Reading a nanobody interface, side chain by side chain

The target is a chalcone isomerase domain-containing protein from Vibrio, possibly one domain of it: MKKYAGILMFGILMAANAQSSTPSSQDNQDWDGWKTVGKSSLSWLFFDIYKSELKTPDGIYKESGDVSPHPMALLINYLRDIPKQQLLDVTQEQWEHLGYSKEQRDDWIATLSGIYPDINKGERLVYVSDGENGQFIFYDSQNKANHLGDITSEQLNDAFLSIWFSPDTEYPKHRQQLIGQQTLGKRR

The starting binder is a 119-residue nanobody: QVQLVESGGGVVQPGRSLRLSCAASGFDVSDYPVGWYRQAPGKQRELVAYIIDIDDETRYADSVKGRFTISRDNSKNTMYLQMNSLKPEDTAVYYCARGNYLRPRGIYWGQGTQVTVSS

The site centres on the binder's CDR3 loop. Its Tyr101, Leu102 and Pro104 cover a largely hydrophobic patch that includes the target's Trp44, Ile49, Ile82 and Val90, while its Arg103 reaches a pair of target glutamates. CDR1 meets target Gln86, and CDR2 lies against target Trp44, Phe46 and Phe47. Numbering runs sequentially along each chain, not by an antibody scheme.

All structures and binding effects here are computed predictions, not measurements. Each variant is built on the template, the best design so far.

How does Glu57Trp with Arg103Tyr look for binding? The binder's Glu57, in CDR2, only grazes target Arg80, while its Arg103 forms salt bridges with target Glu93 and Glu170.

Result: Poor; predicted binding deteriorates sharply, and no reliable bound structure emerges. Losing the salt bridges is a plausible cause, though this variant cannot separate the two edits.

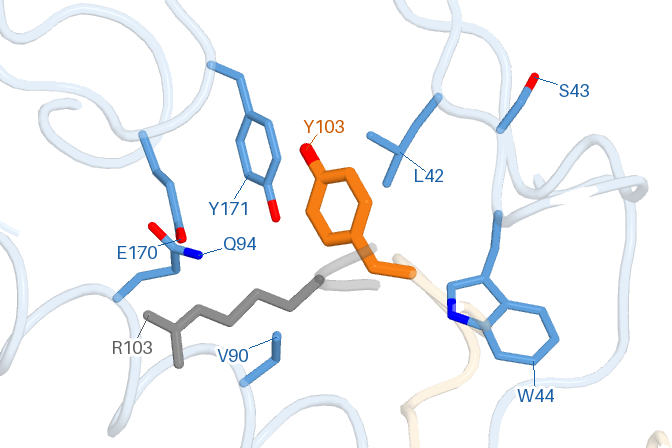
Arg103Tyr laid onto the template's pose, with the old side chain gray, the new one orange and target residues, including Val90 and Glu170, blue. Only one of the repeated predictions is pictured each time, with dashes for its possible hydrogen bonds; the description keeps to bonds found in a majority of the models.

What does Gly99Ala do to complex formation? This CDR3 glycine just brushes target Trp44.

Result: It is predicted to leave complex formation about the same, so the template stays. Binder Ala99 and Tyr101 now rest against target Trp44, but binder Arg103 stops packing against target Glu170. The gains and the loss may cancel.

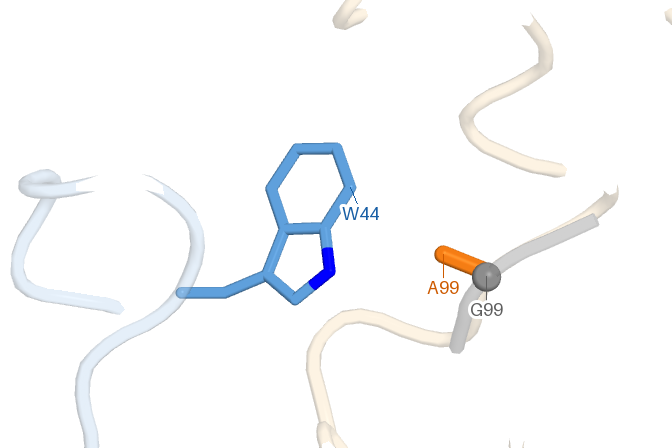
Gly99Ala beside target Trp44.

Is the nanobody predicted to bind better with Tyr50Trp? Its Tyr50, in CDR2, leans on target Trp44.

Result: No, predicted binding is about the same, and the edit is set aside. The larger ring also reaches target Leu45, binder Ile52 meets target Trp44, and binder Tyr101 gains packing and a backbone hydrogen bond with target Gln86. The contacts do not explain why no benefit follows.

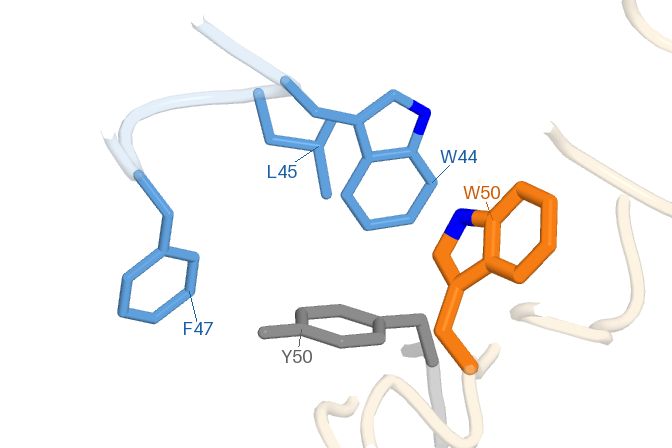
Binder Tyr50Trp with target Trp44, Leu45 and Phe47.

Does Leu102Ile favour modelled binding or disfavour it? Binder Leu102 nestles among the target's Tyr50, Ile82, Leu87 and Val90.

Result: It strongly disfavours predicted binding, leaving the binder's placement uncertain. Isoleucine is similarly greasy but branches nearer the backbone, which suggests that this pocket selects for shape.

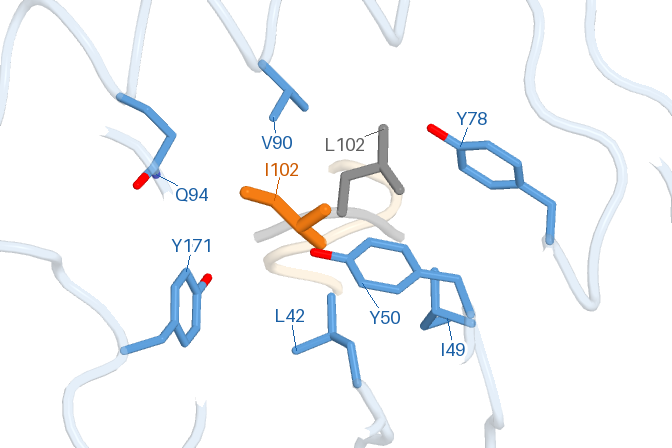
Leu102Ile near target Ile49, Tyr50, Tyr78 and Val90.

How does Tyr32Thr with Pro104Ile look? In CDR1, Tyr32 lightly touches target Gln86 and Asp89. In CDR3, Pro104 sits against target Leu42, Trp44 and Tyr171.

Result: Poor; modelled binding falls steeply, with no dependable pose. Proline may brace the loop and the aromatic ring may support CDR1, so either loss could be responsible.

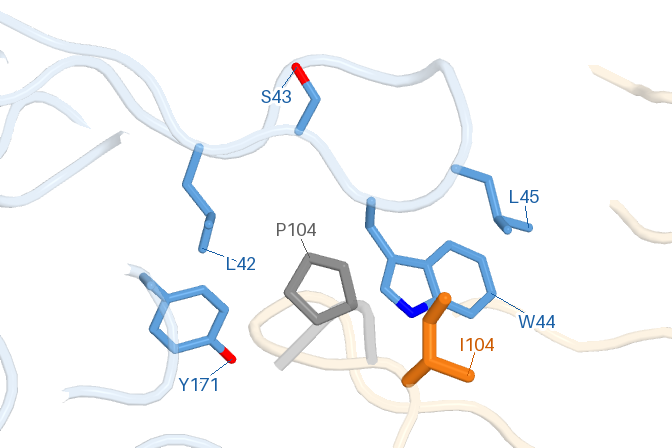
Pro104Ile with target Leu42, Trp44 and Tyr171.

What happens to complex formation with Leu102Trp? This puts the largest side chain where the binder's leucine meets target Tyr50, Ile82, Leu87 and Val90.

Result: Complex formation is predicted to be disfavoured, though less severely than with isoleucine. The new contacts are unresolved, but the broad, rigid ring probably fits badly in a space that suits leucine.

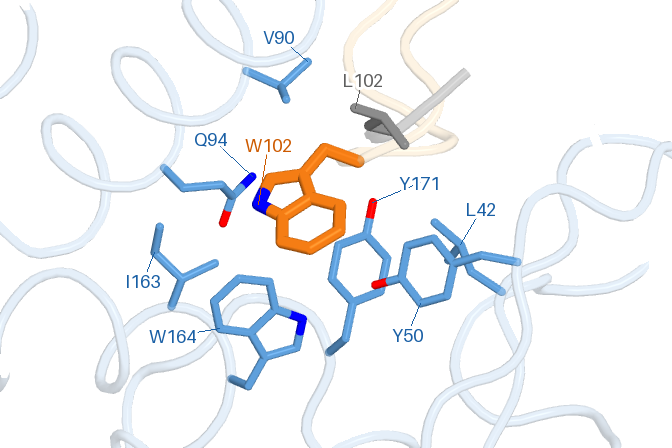
Leu102Trp among target Tyr50, Val90, Ile163 and Trp164.

Is the nanobody expected to bind better with Arg103Tyr alone? A neutral ring replaces the arginine paired with target Glu93 and Glu170.

Result: No, it is predicted to bind far worse and cannot be placed reliably. This edit is therefore damaging even without Glu57Trp, probably because tyrosine cannot balance the glutamates' negative charge.

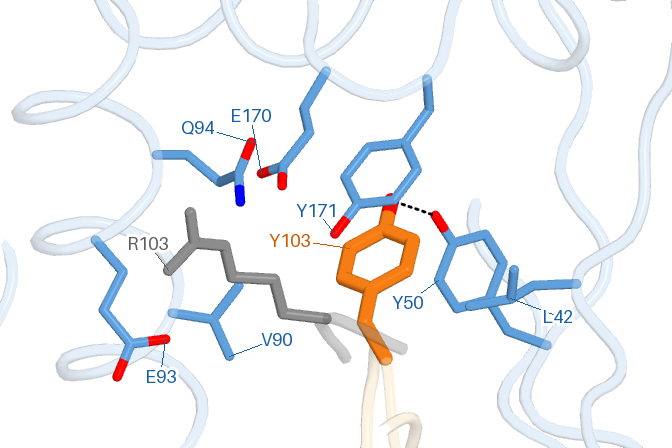
Arg103Tyr with target Glu93, Gln94, Glu170 and Tyr171.

Does Tyr32Glu favour predicted binding or disfavour it? The binder's tyrosine makes only glancing contact with target Gln86 and Asp89.

Result: It heavily disfavours computed binding, and no clear pose remains. An acid may be repelled by target Asp89, or CDR1 may need the ring to hold its shape. Light contact does not make a residue expendable.

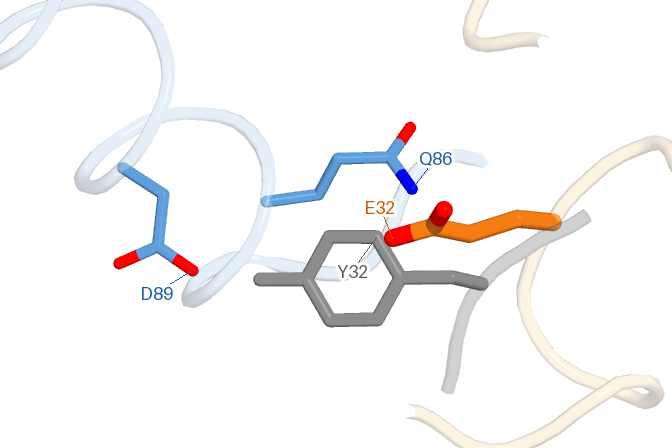
Tyr32Glu beside target Gln86 and Asp89.

How does Tyr32Asp with Arg103Thr look? These edits replace the binder's ring near target Gln86 and Asp89 and its arginine bridging target Glu93 and Glu170.

Result: Poor; expected binding drops greatly, with no trustworthy complex to inspect. Both edits make the binder more negative opposite an acidic surface, a likely problem, although their shares are unknown.

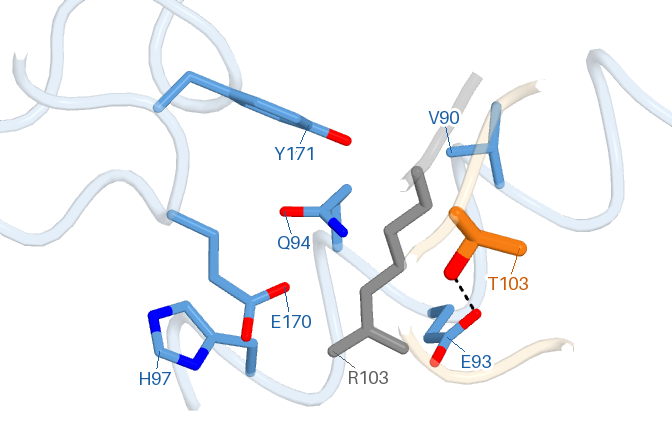
Arg103Thr with target Glu93, His97 and Glu170.

What do Asn100Leu and Leu102Phe together do to complex formation? In CDR3, Asn100 skims target Trp44, Val90 and Glu93, while Leu102 occupies the hydrophobic pocket beside target Leu87.

Result: Complex formation is predicted to be strongly disfavoured, and the bound arrangement is unclear. Phenylalanine may crowd the pocket, or position 100 may need a polar side chain.

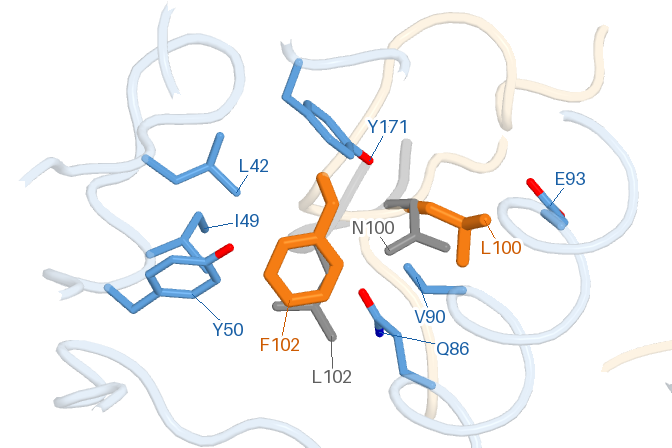
Leu102Phe and Asn100Leu with target Tyr50, Gln86, Val90 and Glu93.

Is the nanobody predicted to bind better with Arg103Lys? The side chain facing target Glu93 and Glu170 stays positive but becomes shorter.

Result: No, predicted binding is worse, with no convincing pose, though the drop is smaller than with tyrosine. Charge seems to be only part of the requirement: arginine's reach and broad guanidinium group may let it engage both glutamates.

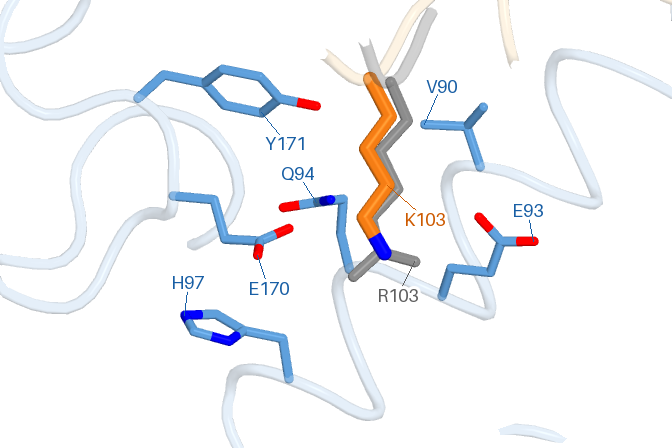
Arg103Lys near target Glu93, Gln94 and Glu170.

Does Tyr101Trp favour computed binding or disfavour it? This CDR3 tyrosine lies against target Ile49, Arg80 and Ile82.

Result: Neither, the prediction suggests, so the starting design remains the template. Tryptophan keeps those neighbours and adds target Trp44, but a bigger ring apparently offers no net advantage.

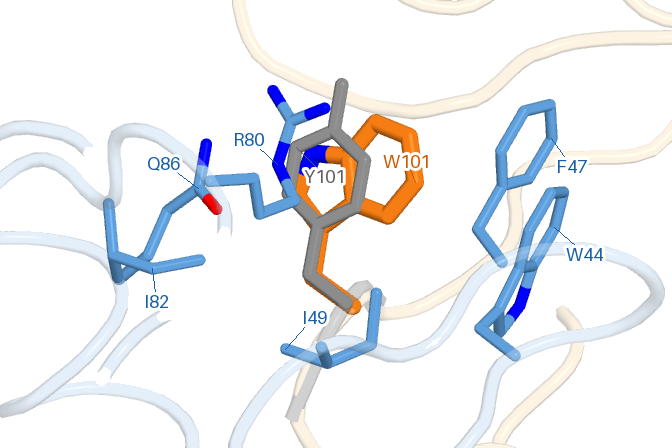
Tyr101Trp with target Trp44, Ile49, Arg80 and Ile82.

How does Tyr101Leu look for binding? A smaller, aliphatic side chain replaces the binder's ring against target Ile49, Arg80 and Ile82.

Result: Promising: predicted binding improves greatly, and this variant becomes the template. Leu101 contacts target Trp44, Ile49 and Ile82 and makes a backbone hydrogen bond to target Gln86. Binder Asn100 now packs against that glutamine and hydrogen-bonds to its backbone, and binder Tyr108 hydrogen-bonds to target Glu93, although binder Arg103 loses its packing with target Glu170. Leucine may let the loop settle more snugly than either aromatic residue does.

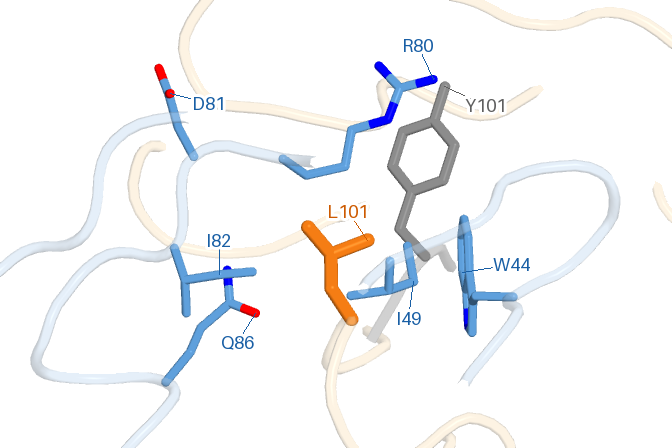
Tyr101Leu with target Trp44, Ile49, Ile82 and Gln86.

What does Ile54Arg do to complex formation? Ile54, in CDR2, scarcely reaches target Asp81.

Result: Complex formation is predicted to be favoured, and the edit joins Tyr101Leu in the template. Arg54 lies against target Pro83 and forms a salt bridge with target Asp118, while binder framework residue Leu47 loses its contact with target Leu45. A long, positive side chain seems well suited to these acidic target loops.

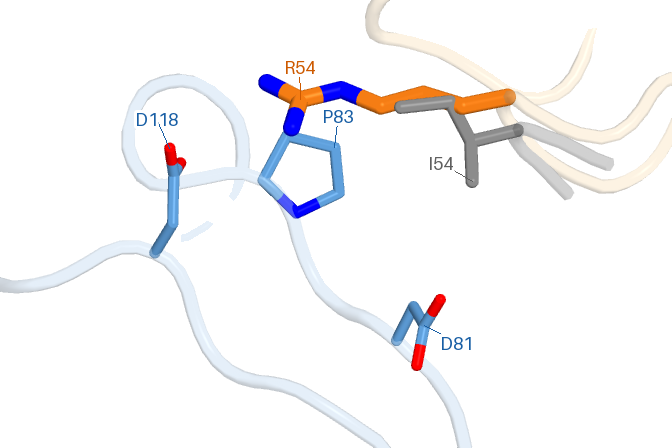
Ile54Arg with target Asp81, Pro83 and Asp118.

Is the nanobody expected to bind better with Tyr32Phe and Asp55Lys? In the current template, Tyr32 rests against target Gln85, Gln86 and Asp89, hydrogen-bonding to the aspartate. Asp55, in CDR2, sits near target Asp81, which is also negative.

Result: Yes, predicted binding is better, and both edits are kept. Phe32 retains the packing without the hydrogen bond, and Lys55 forms a salt bridge with target Asp81. Binder Asp31 gains contact with target Gln85, and binder Asn100 hydrogen-bonds to target Asp89. Turning repulsion into attraction is a plausible explanation, but neither edit is tested alone.

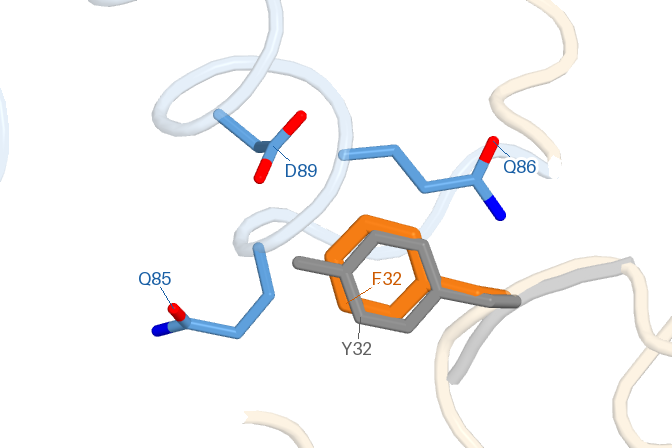
Tyr32Phe with target Gln85, Gln86 and Asp89.

The best design overall carries Tyr32Phe, Ile54Arg, Asp55Lys and Tyr101Leu, and is predicted to bind far better than the start: QVQLVESGGGVVQPGRSLRLSCAASGFDVSDFPVGWYRQAPGKQRELVAYIIDRKDETRYADSVKGRFTISRDNSKNTMYLQMNSLKPEDTAVYYCARGNLLRPRGIYWGQGTQVTVSS

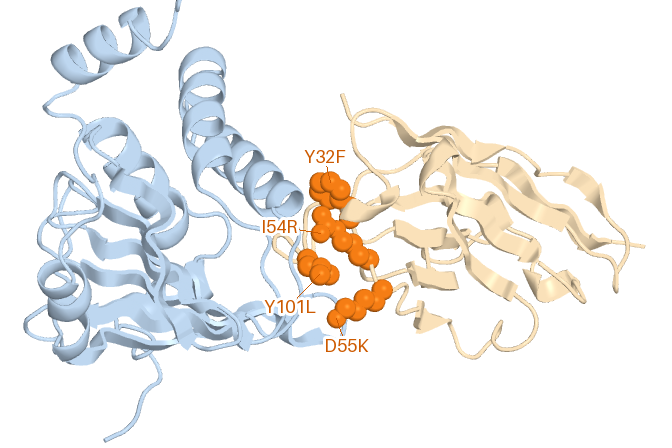
The final complex, with the target pale blue, the binder pale orange and the side chains that differ from the start as orange spheres.

So what does this target want? The predictions favour a CDR3 with a compact hydrophobic core: leucine at 101 against target Trp44, Ile49 and Ile82, and leucine at 102 in the neighbouring pocket. Binder Pro104 and the hydrogen-bonding Asn100 flank that core, though neither is edited in isolation.

Around the core, the predictions favour positive side chains opposite the target's acids: arginine at binder position 103 for Glu93 and Glu170, arginine at 54 for Asp118, and probably lysine at 55 for Asp81. An aromatic ring appears to suit binder position 32. Enlarging binder residues 50, 99 or 101 brings no predicted gain. The changes to avoid are an acid at 32, isoleucine or a bulky ring at 102, and giving up the arginine at 103, even for lysine.